Designing a minibinder against a PemK/MazF family toxin

The target, a type II toxin-antitoxin system PemK/MazF family toxin from Cyanobacteriota: MVAAYPLQGEIYLVRALRSLGDSKKRPVVVVSINLRNELSQTVLVVPFTSDLNRGETPTRILVVAGEGGLQADSLAICDNILAVSKRYLEQGPYGRISLRSLKRIQQGIQIAIGIYPGSGKHCPPTSSTLQIEPAHSAEPAHGP

The starting binder, 63 residues long: EEFRFFDSPEQLIDFILQILADNDDNDDDTIARFKRVLGRFYRQMDKRQRREFRRLLRRRMRS

The site is a short helical stretch of the target bearing L35, R36, E38 and L39, flanked by loop residues I33, S40 and Q41. The binder meets it with two helices and nearby loops. None of these binders has been made or tested, so all structures and binding effects are predictions. Mutations are always in the binder, and each mutant is built on and compared with the best design so far.

1. I16V/I19G shrinks two residues in the binder's first helix: I16 rests on target L39, and I19 on target R36, L39 and S40. The prediction is a large regression. No reliable pose emerges, probably because nonpolar bulk is lost and glycine weakens the helix.

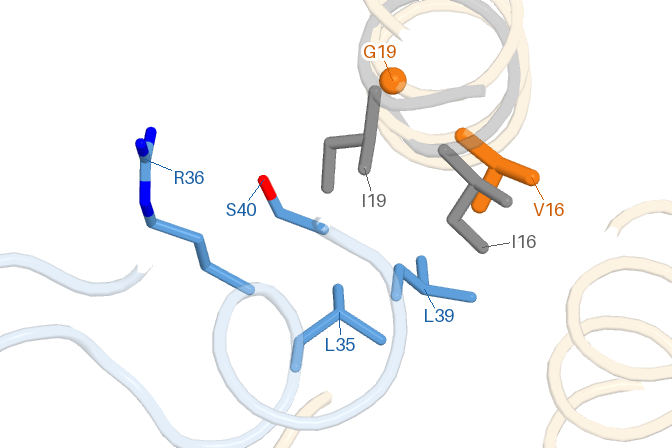
I19G and I16V near target L35, R36, L39 and S40, with old side chains gray, new ones orange and target residues blue. Each close-up shows one of several predicted models, with close polar atoms joined by dashes; the text goes by what most predictions agree on, which may be fewer bonds.

2. F15Q/L20Y replaces F15, which lies against target I33 and L35, and L20, which grazes target L39. What this does, basically, is reduce predicted binding. Q15 only brushes target L35, Y20 finds no lasting partner, and binder D25 and R33 lose hydrogen bonds. Polar glutamine is probably a poor cover for this hydrophobic patch.

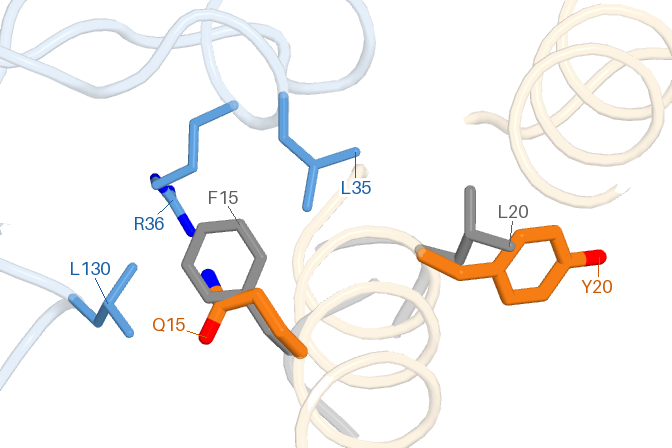
F15Q and L20Y with target L35, R36 and L130.

3. R4L/L20P/F34L changes R4, which has no regular target partner, and L20 and F34, both at the fringe of target L39. Following these mutations, the modelled complex shows severely impaired binding. Its pose is uncertain. Proline lacks the backbone NH that a helix needs, making L20P a reasonable suspect.

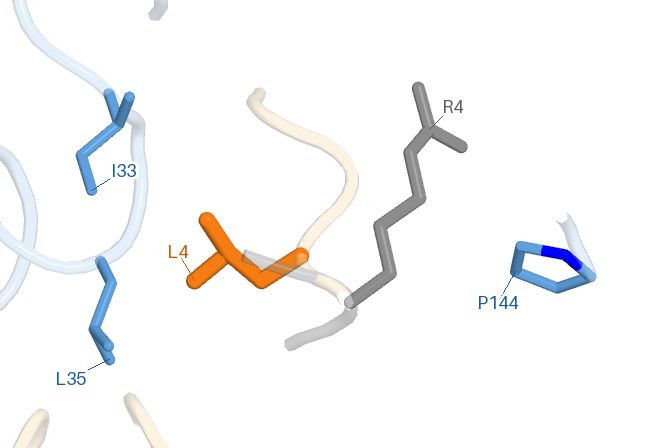
R4L with target I33, L35 and P144.

4. E1S/Q18A alters the binder's first residue and a first-helix position, neither in sustained contact with the target. The pair seems to enhance predicted affinity, and this becomes the best design so far. The new residues make no lasting contacts either, so the interface offers no explanation. Alanine may stabilize the helix.

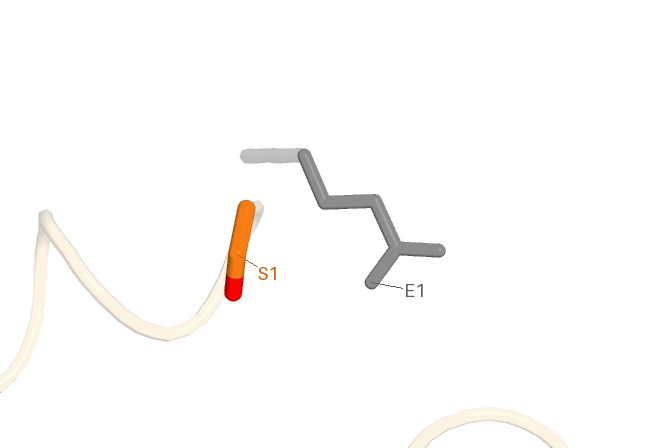
E1S, with no target residue close enough to draw.

5. F5L/F6A/D25E removes the rings that rest on target I33 and L35, respectively, and lengthens D25, which hydrogen-bonds to target Q41 through backbone and side chain. Against the target, the mutant is a predicted regression. L5 and A6 lose their hold, and E25 keeps only its backbone bond. Both lost hydrophobic cover and altered polar geometry could contribute.

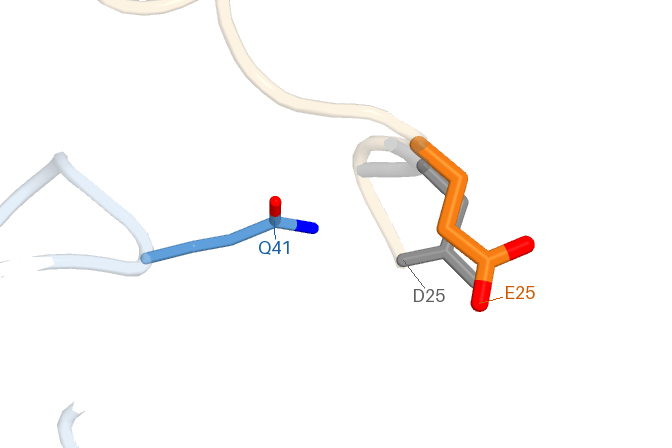
D25E with target Q41.

6. D24E/R33F changes D24, whose backbone bonds to target Q41, and R33, which bonds to the backbone of target A4, leans on target E38 and sits near the like charge of target K86. The computed effect is to reduce binding sharply. No dependable pose is found. A rigid ring may fit poorly where flexible arginine lay, though D24E could share the blame.

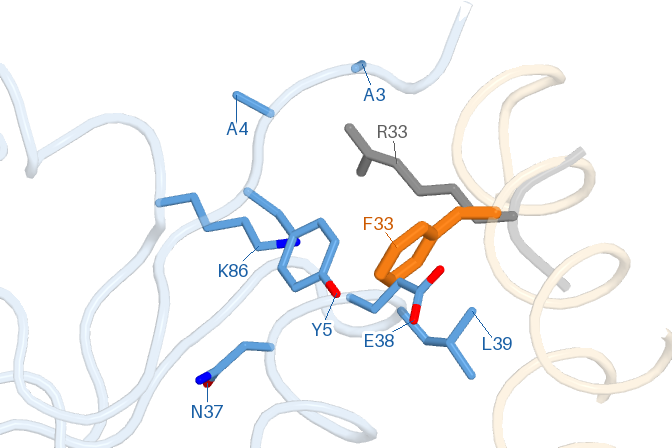
R33F with target A4, E38, L39 and K86.

7. F5D/N23H/F34H replaces F5, on target I33, and F34, at the edge of target L39. It also replaces N23, which bonds to the backbone of target L39 and Q41 and lies against target S40 and Q41. The complex shows greatly impaired binding in the prediction, with no settled pose. Polar groups probably suit the hydrophobic surface badly, and histidine may miss asparagine's bonds.

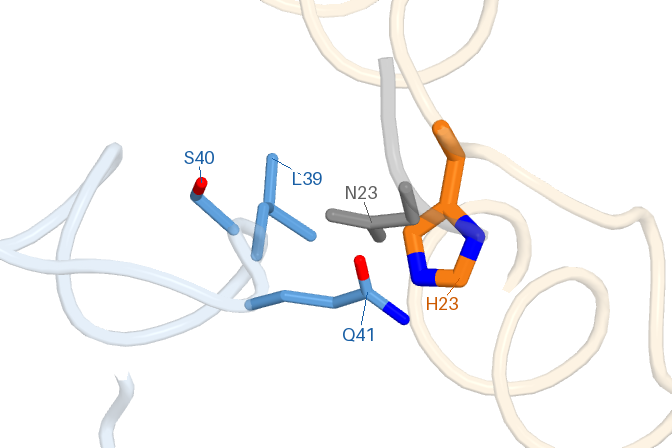
N23H with target L39, S40 and Q41.

8. N23G/R33M/R36T removes the side chains bonding to the target backbone from positions 23 and 33, plus binder R36, now in a salt bridge with target E38. This seems to diminish predicted affinity greatly. The binder cannot be placed reliably, plausibly because several polar anchors vanish together.

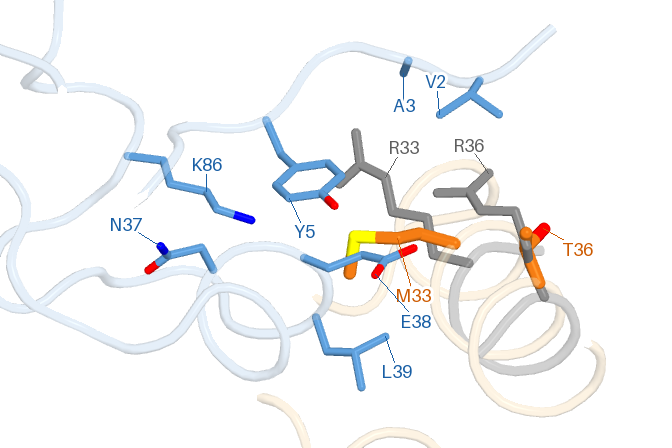
R33M and R36T with target V2, E38, L39 and K86.

9. L12Q/F34L changes residues that lightly touch target L35 and L39, respectively. The computed result is a regression. Q12 loses its contact, while L34 still skims target L39. Such small interface changes explain little, and these residues may instead support the binder's own core.

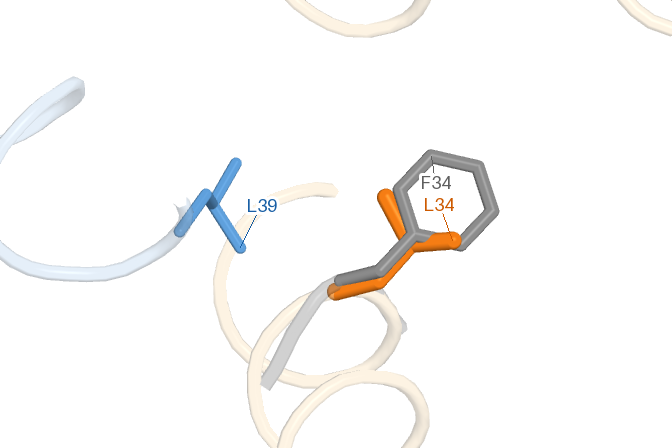
F34L with target L39.

10. L20V/D24Q/V37I changes L20, beside target L39, D24, backbone-bonded to target Q41, and V37, which sits on target L35, E38 and L39. Its predicted effect is to reduce binding. Q24 and I37 keep their partners, but V20 does not. Binder R40 loses its salt bridge to target E38, and binder F41 leaves target L35, suggesting that the second helix shifts.

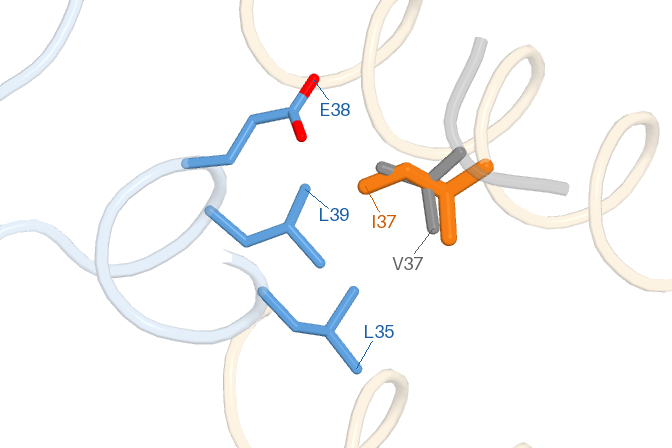
V37I with target L35, E38 and L39.

11. N23Y/R33L/F41L replaces N23, bonded to the backbone of target L39 and Q41, R33, which reaches target A4 and E38, and F41, on target L35. Following these mutations, the modelled complex shows improved binding, giving a new best design so far. Y23 bonds to the backbone of target L39 and lies against target Q41. Binder L33 and F34 settle on target L39, and F15 gains target R36. L41 only grazes target L35, and binder D24 and D25 give up their bonds to target Q41. Better burial of target L39 and relief of repulsion from target K86 may outweigh those losses, though no single mutation can be credited.

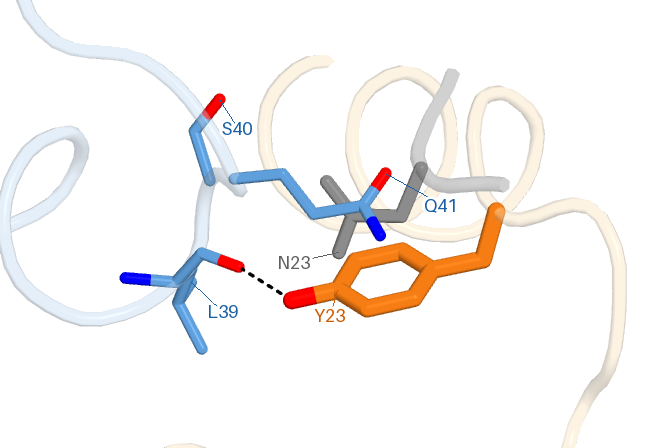
N23Y with target L39, S40 and Q41.

12. F15Y/Y23N adds a hydroxyl to the ring on target I33, L35 and R36, and restores asparagine where Y23 bonds to target L39. The pair seems to diminish predicted affinity drastically. No convincing pose remains. The hydroxyl may be costly to bury, and asparagine, workable earlier, may depend on its former neighbors.

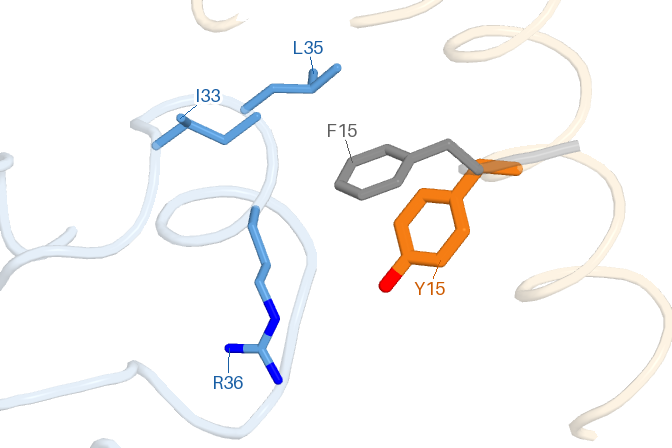
F15Y with target I33, L35 and R36.

13. I19M/Y23F swaps the isoleucine on target R36, L39 and S40 and removes the hydroxyl from Y23, the partner of the target L39 backbone. The prediction is a large regression. M19 holds only target L39, F23 stays on target Q41 without the hydrogen bond, and binder F15 slips off target I33. Isoleucine's branched shape and tyrosine's hydroxyl may both matter.

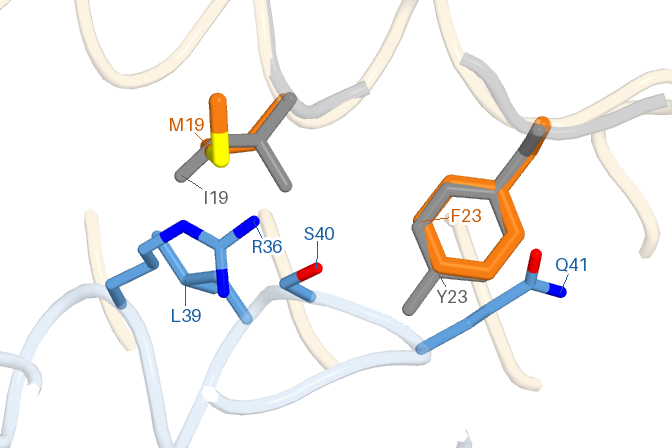
I19M and Y23F with target R36, L39, S40 and Q41.

14. F5M/F15E/Y23F replaces the rings on target I33 and on target I33, L35 and R36, and again removes the Y23 hydroxyl. What this does is reduce computed binding heavily. M5 keeps target I33 and binder I16 gains target L35, but E15 scarcely reaches the latter and F23 makes no hydrogen bond. A charge on the hydrophobic patch probably compounds the lost bond.

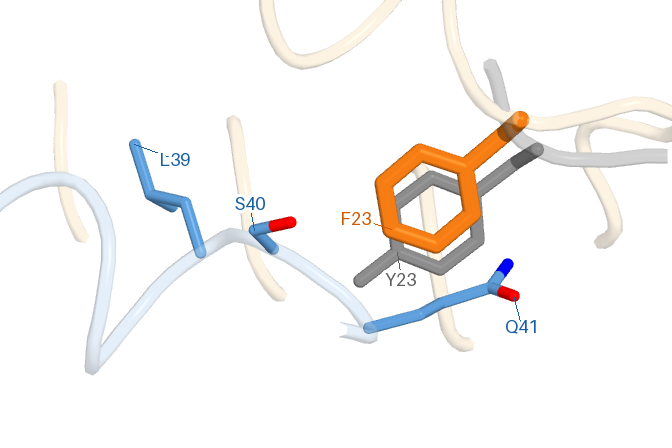
Y23F with target L39, S40 and Q41.

15. I16V/I19V/D22H shortens I16, on target L39, and I19, on target R36, L39 and S40, and replaces D22, which brushes target Q41. The modelled complex shows badly impaired binding. Its pose is unresolved. As in the first mutant, smaller side chains may leave gaps around target L39.

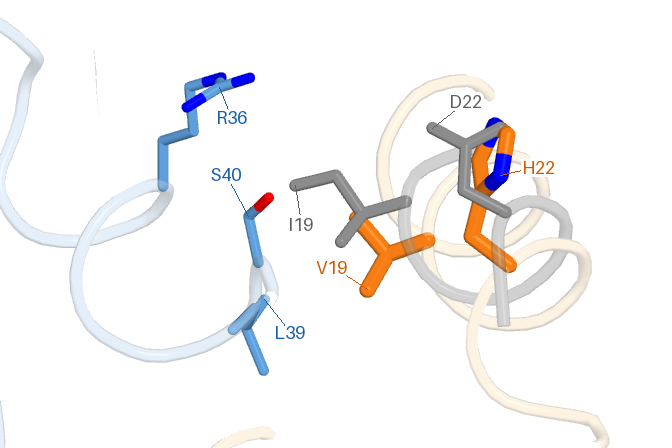
I19V and D22H with target R36, L39 and S40.

16. D24P/N26K/R60K changes two loop residues and one in the third helix, all currently without lasting target contact. The set seems to enhance predicted affinity and becomes the best design so far. P24 just reaches target Q41, while the lysines find no regular partner. Contacts hardly explain the gain, but proline may stiffen the loop next to binder Y23.

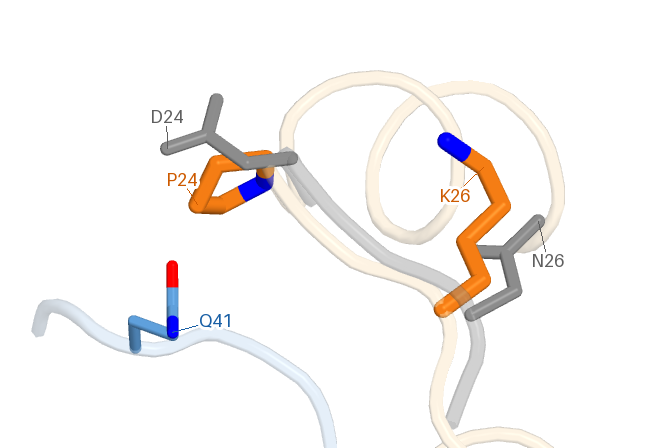
D24P and N26K with target Q41.

17. F5L/F6W/F34Y alters the phenylalanines on target I33, L35 and L39, respectively. Against the target, the mutant is a large predicted regression. No trustworthy pose is obtained. Leucine may reach too little, tryptophan may crowd, and tyrosine may bury a hydroxyl, but these effects cannot be separated.

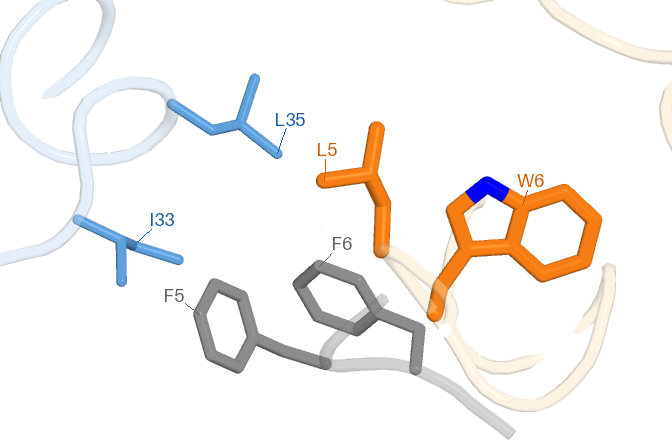
F5L and F6W with target I33 and L35.

The best design overall is mutant 16, carrying E1S/Q18A/N23Y/D24P/N26K/R33L/F41L/R60K. It is predicted to bind far better than the starting design, with a confidently modelled interface.

Its sequence: SEFRFFDSPEQLIDFILAILADYPDKDDDTIALFKRVLGRLYRQMDKRQRREFRRLLRRKMRS

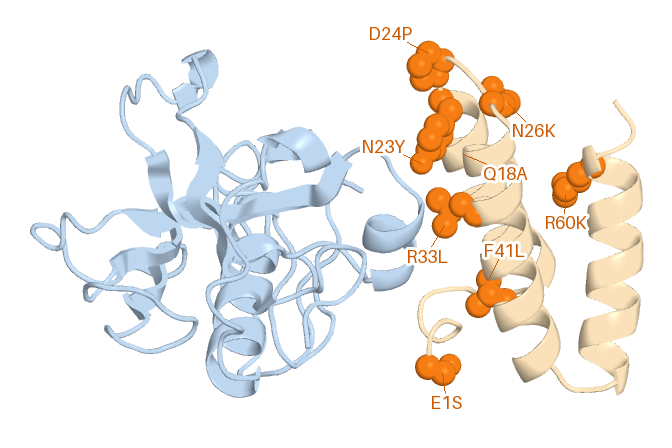
The final complex, with the target pale blue, the binder pale orange and side chains that differ from the start as orange spheres.

Since every mutant combines mutations, the lessons for single positions are inferences. The predictions favor close hydrophobic cover of target I33, L35 and L39. Binder F5, F6 and F15 supply aromatic rings for the first two, while I16, I19, L33, F34 and V37 surround the third, with I19 also reaching target R36 and S40. At the edges, they favor tyrosine at binder position 23, bonded to the backbone of target L39 and resting on target Q41, and arginine at binder position 40, paired with target E38. They disfavor polar or charged replacements for the phenylalanines, smaller or unbranched side chains at position 19, smaller ones at 16, loss of the Y23 hydroxyl, and proline within the first helix.